Side chains at the interface of a minibinder and COP9 signalosome subunit 3-like

Our target was a COP9 signalosome complex subunit 3-like protein from Bilateria, possibly a single domain of it. The site was a mostly helical surface, rich in aliphatic and aromatic side chains, with some polar residues and adjoining loops.

The target sequence: AITTPAMAVSHIMLESYKKYILVSLILLGKVQQLPKYTSQIVGRFIKPLSNAYHELAQVYATNKPSELRNLVNKHSEMFNRDNNMGLVKQCLSSLYKKNIQRLTKVRRLLLGFWHHCSSEG

The starting minibinder, 66 residues long: NEEEEEEEARLLELAKAMAVFFIFRGMIQAAAREGKANGTYDPELERKHRKILRKKRERVERLLNS

The binder's first helix made most of the contacts, while its second lay against target W114. Every structure and binding effect described here was computed, and none was measured in the laboratory. Each round changed the best design so far, which I'll call the template.

Round one changed L to I at position 11 and F to K at position 24, both in the first helix. L11 had rested against target L103, V106 and R107, and F24 against target Y37. The pair rendered the binder less potent in predicted binding. I11 traded target V106 for L27, while K24 stayed on Y37. Altered branching or the missing ring may have loosened the fit.

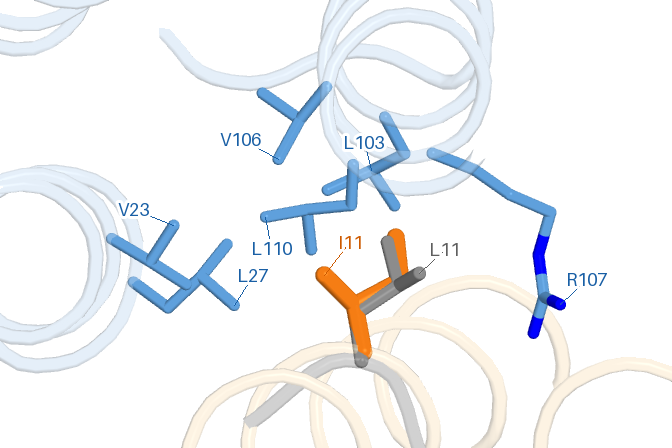
L to I at position 11, with the old side chain gray, the new one orange, and target residues including L27, L103 and V106 blue. In every panel, a dashed line is a polar contact in that particular model; only those that persist from model to model count as bonds in the text.

Round two went back to the start and combined L to I at position 11 with V to I at position 60, whose valine touched target W114. The computed result was weaker binding. The variant could not be placed reliably, so its contacts offered no explanation, though the shared change cast suspicion on isoleucine at 11.

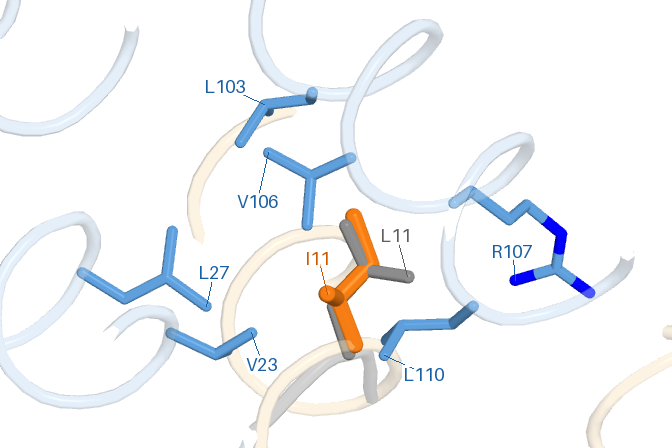
L to I at position 11 among target L103, V106, R107 and L110.

Round three changed F to R at position 21 and M to R at position 27. F21 had lain on target W114 and S118, and M27 on target M13 and I41. For this variant, predicted affinity fell. No dependable arrangement emerged, perhaps because two charges had entered largely nonpolar patches.

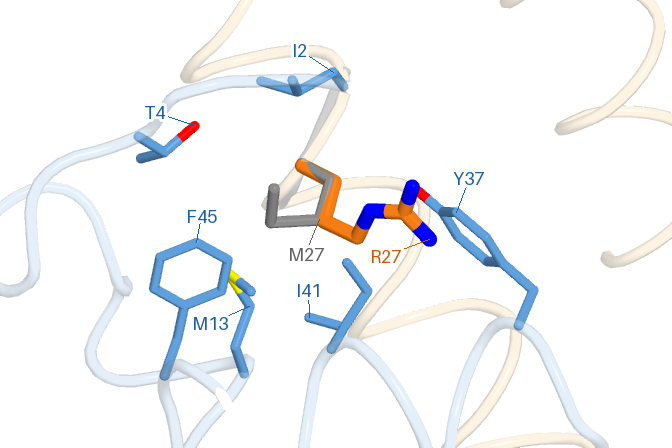
M to R at position 27, overlaid on the template's pose near target M13, I41 and F45.

Round four changed A to F at position 15, F to Q at position 22 and E to L at position 34. A15 had met target V23 and L110, F22 had nestled among target I12, S16, F113, W114, C117 and S118, and E34 had no regular partner. Adding these changes was expected to weaken binding. The geometry was uncertain. Losing so well surrounded a ring at 22 was a plausible cause, as was crowding at 15.

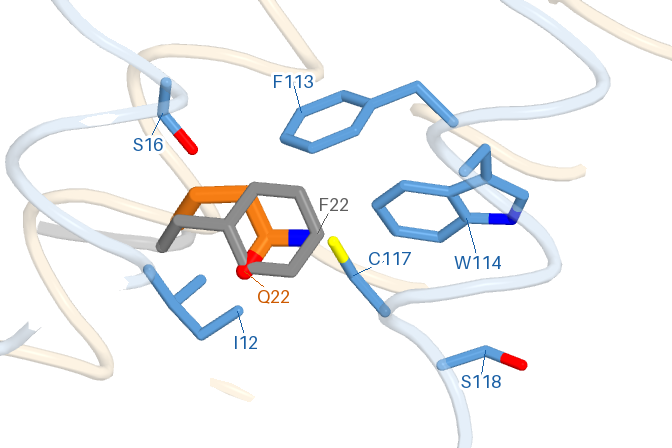
F to Q at position 22 among target I12, F113, W114 and C117.

Round five changed G to L at position 26, which had grazed target M13, and V to E at position 60, on target W114. In the model, this rendered the binder far less potent at binding, with no trustworthy placement. Leucine may have lacked room, or glutamate may have been a poor neighbor for the tryptophan ring.

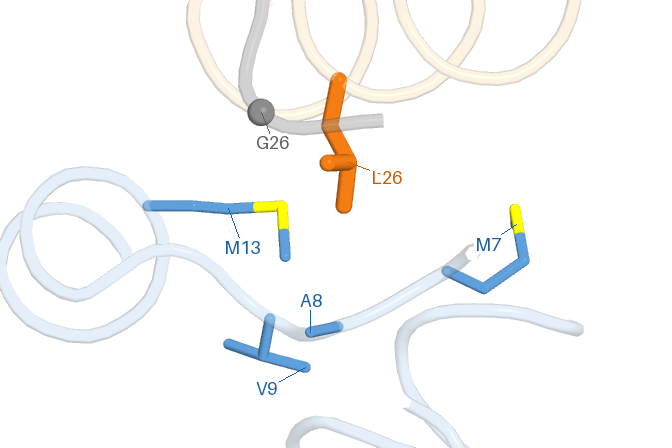
G to L at position 26 beside target M7, A8, V9 and M13.

Round six changed K to D at position 16 and E to A at the unengaged position 34. K16 had lain along target Y20, L34 and P35 and hydrogen bonded to Q32. The calculation gave weaker binding. A34 reached target P5, but D16 only brushed the lysine's packing partners and lost the hydrogen bond, probably because aspartate was too short.

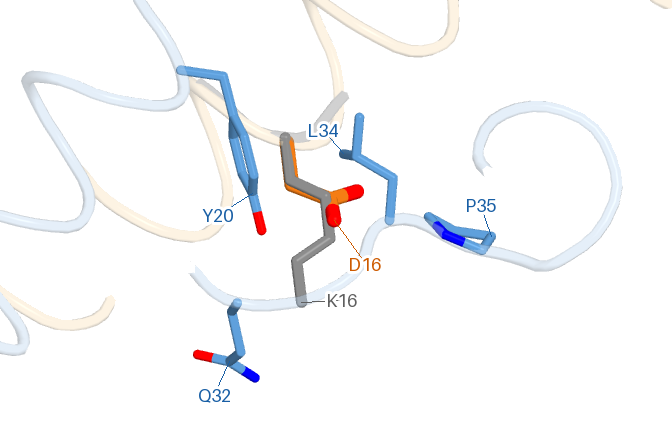
K to D at position 16 near target Y20, Q32, L34 and P35.

Round seven, still working from the starting design, changed E to K at position 4 and E to A at position 8. E4 had skimmed target I100 and L103, and E8 had leaned on L103. Predicted affinity rose, and this variant became the template. Both new residues touched the target only lightly, but binder R10 no longer sat close to the like-charged target R107. That relief, or the removal of acids from beside a nonpolar patch, may have helped.

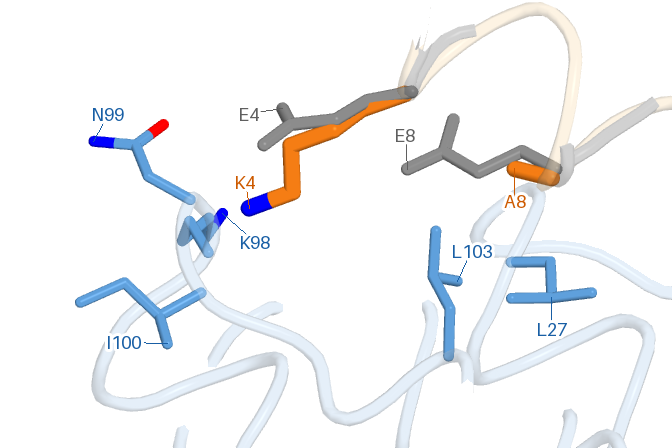
E to K at position 4 and E to A at position 8 near target L27, N99, I100 and L103.

Round eight changed A to M at position 15, facing target V23 and L110, and F to N at position 24, facing target Y37. Adding these was predicted to tighten binding, and both were carried forward. M15 kept alanine's partners and also reached target K19 and Y20. N24 stayed on Y37 and hydrogen bonded to target T38. Flexible methionine probably filled spare space while asparagine supplied a polar anchor, but their contributions could not be separated.

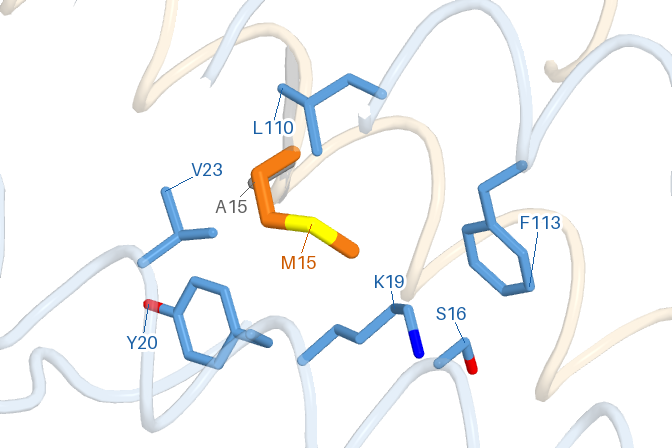
A to M at position 15 among target K19, Y20, V23 and L110.

Round nine changed Q to K at position 29, A to N at position 30 and L to M at position 64. Q29 had no lasting contact, A30 just reached target A8, and L64 lay on target L111 and W114, with a backbone hydrogen bond to R107. These left the binder about as potent in modeled binding, so the template stayed. K29 and N30 hydrogen bonded to the target backbone at G121 and A8, respectively, and M64 kept leucine's contacts. Binder E7 lost its salt bridge to target R107, possibly offsetting any gain.

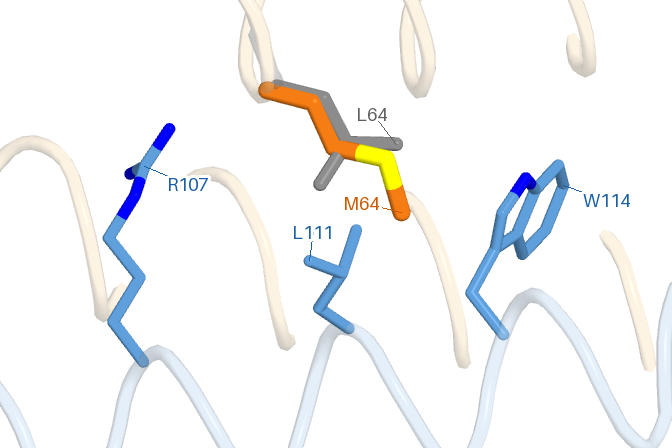
L to M at position 64 beside target R107, L111 and W114.

Round ten tried only Q to K at the free position 29 and L to M at position 64, over target L111 and W114. Computed binding was essentially unaltered, and neither was kept. K29 found no stable partner and M64 preserved the old contacts, suggesting that either nonpolar side chain suited this spot.

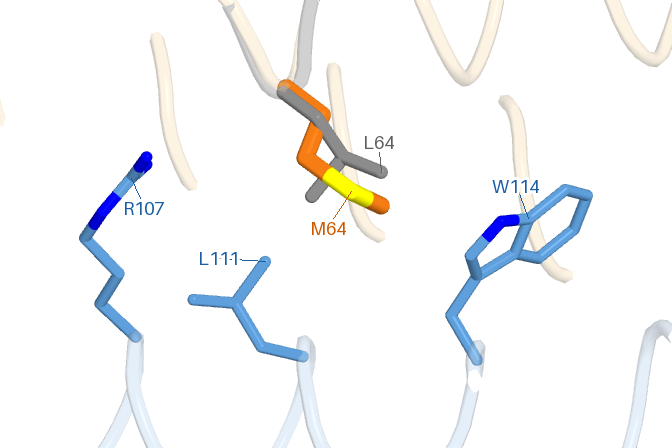
L to M at position 64 with target R107, L111 and W114.

Round eleven changed M to R at position 15, set among target K19, Y20, V23 and L110, and E to L at position 61, at the fringe of target W114. For this variant, predicted affinity fell steeply. No reliable complex emerged. Burying arginine in a mostly nonpolar pocket beside a lysine seemed the likelier cause, although L61 was not tested alone.

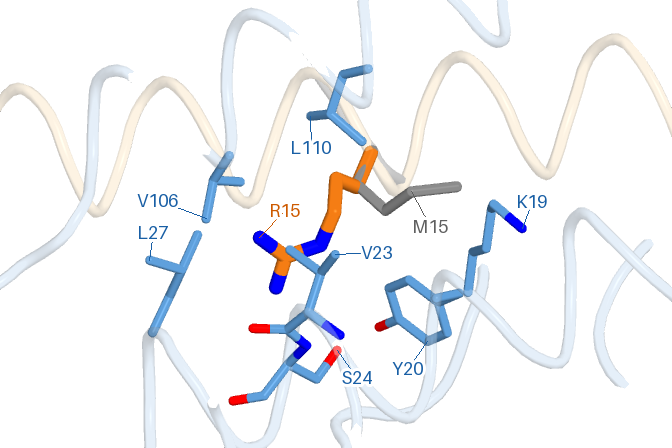
M to R at position 15, overlaid on the template's pose among target K19, Y20, V23 and L110.

Round twelve changed A to N at position 30, A to I at position 31 and L to M at position 64. A30 had grazed target A8, A31 had no consistent contact, and L64 covered target L111 and W114. Adding the trio was expected to make binding tighter, and it gave us a new template. N30 met target M7 and hydrogen bonded to the backbone of A8. M64 kept the packing but lost the backbone hydrogen bond, and I31 remained unengaged. Since N30 and M64 had also appeared in round nine, the contacts did not fully explain the gain; I31 may have acted indirectly.

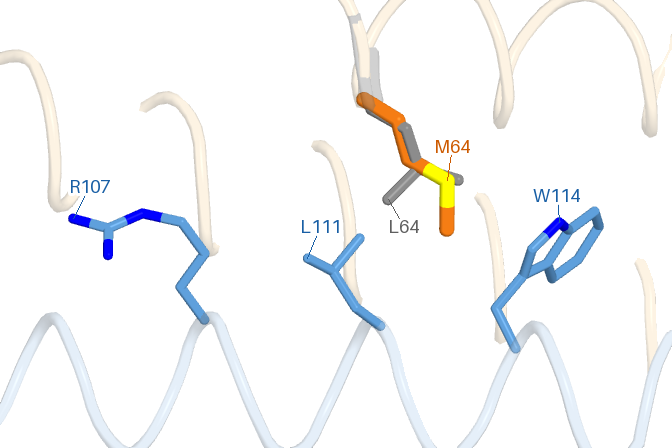
L to M at position 64 near target R107, L111 and W114.

Round thirteen changed Q to K at position 29 and, in the second helix, E to D at position 46. Neither old residue had steadily touched the target. The pair rendered the binder neither clearly more nor less potent in predicted binding, and was set aside. K29 reached target G121 and D46 found no partner, so both were probably too peripheral to matter.

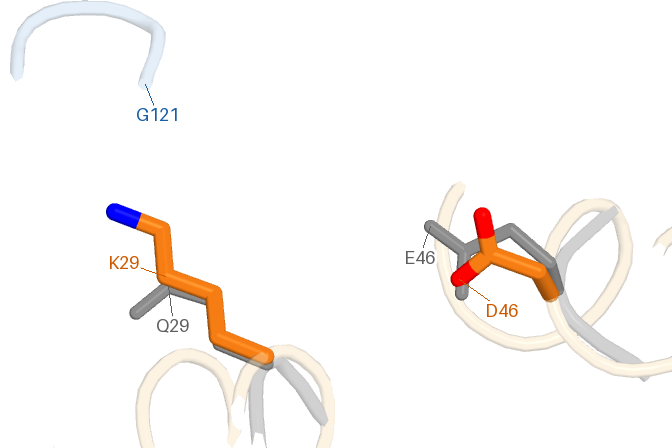
Q to K at position 29 and E to D at position 46, with target G121.

Round fourteen changed L to D at position 11 and M to Q at position 15. The leucine had contacted target L103, V106 and R107, and the methionine target K19, Y20, V23 and L110. Binding was computed to be weaker. D11 formed a salt bridge with R107 but gave up L103 and V106, while Q15 lost K19. The new charge pair apparently could not repay the lost nonpolar packing.

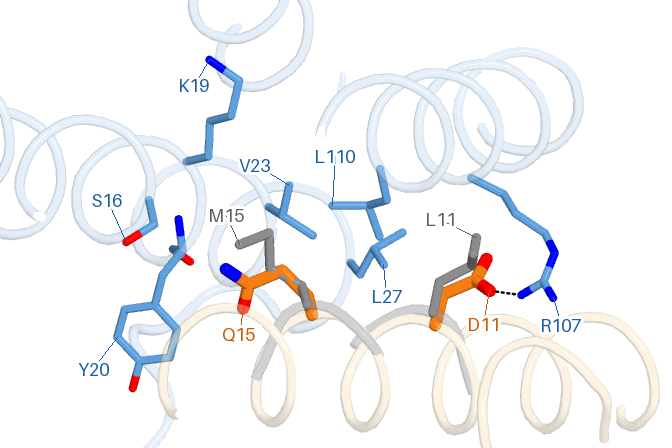
L to D at position 11 and M to Q at position 15 near target K19, Y20, V23, R107 and L110.

Round fifteen changed L to I at position 12, K to L at position 16 and V to A at position 20. L12 had touched target S24 and L28, K16 target Y20, and V20 target P35 and T38. Modeled affinity dropped far below the template's. The placement was too uncertain to assign blame, but reshaping successive turns of the helix may have spoiled its fit.

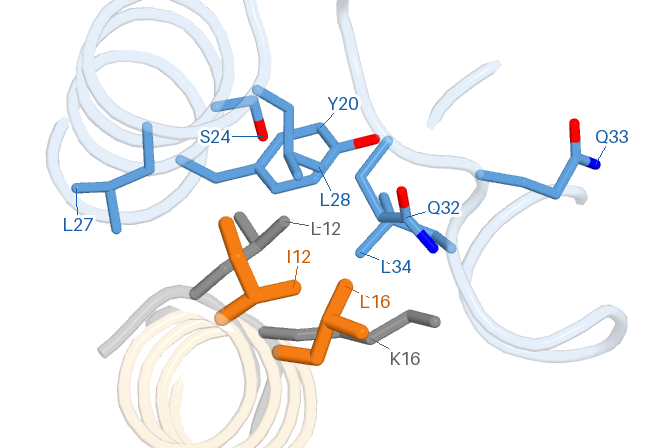
L to I at position 12 and K to L at position 16 near target Y20, S24, L28 and L34.

Round sixteen changed A to G at position 8, F to T at position 21 and N to D at position 24. Binder A8 had rested on target L27, F21 on target W114 and S118, and N24 had hydrogen bonded to target T38. Adding these was predicted to make binding much weaker. G8 made only glancing contacts, T21 retained just W114, and D24 lost the hydrogen bond. Reduced packing, the missing amide donor and poorer helix formation could all have contributed.

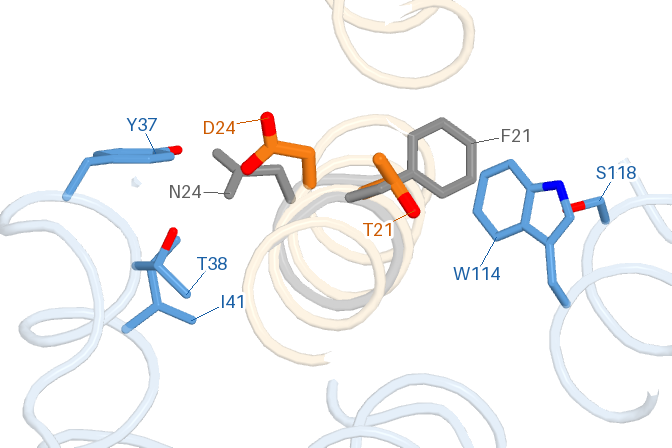
F to T at position 21 and N to D at position 24 near target Y37, T38, W114 and S118.

The best design was therefore that of round twelve, carrying K4, A8, M15, N24, N30, I31 and M64. Its predicted binding was far better than the start's, and its interface was modeled with confidence.

The final sequence: NEEKEEEAARLLELMKAMAVFFINRGMIQNIAREGKANGTYDPELERKHRKILRKKRERVERLMNS

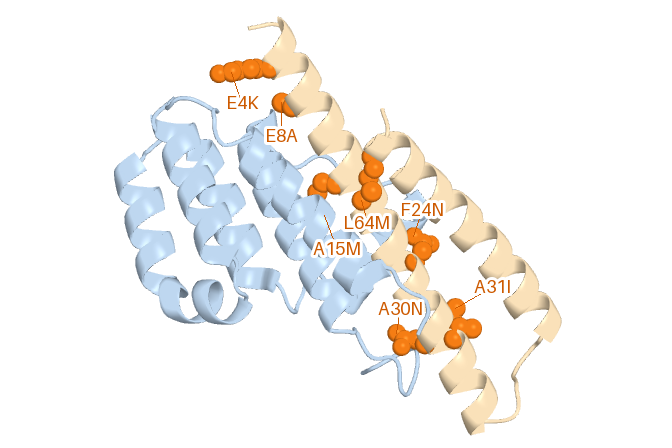
The final complex, with the target pale blue, the binder pale orange and side chains that differ from the start as orange spheres.

So what did this target want? The predictions favored a long nonpolar face on the binder's first helix: L11 against target L103 and V106, a flexible M15 against target Y20, V23 and L110, and M18 with aromatic F21 and F22 around target W114. Binder L12, V20, I23 and M27 extended that face, with the long K16 lying on target Y20. From the second helix, R57, V60 and either leucine or methionine at 64 also covered W114.

At the edges, the favored designs had asparagines at 24 and 30 for hydrogen bonds, arginines at 25 and 57 reaching the target backbone, and no glutamate at 4 or 8. Because changes always came in groups, these preferences remained inferences. With that caution, the predictions argued against charges at 11, 15, 21, 27 or 60, isoleucine at 11, aspartate at 16 or 24, bulk at 26, and giving up the rings at 21 and 22.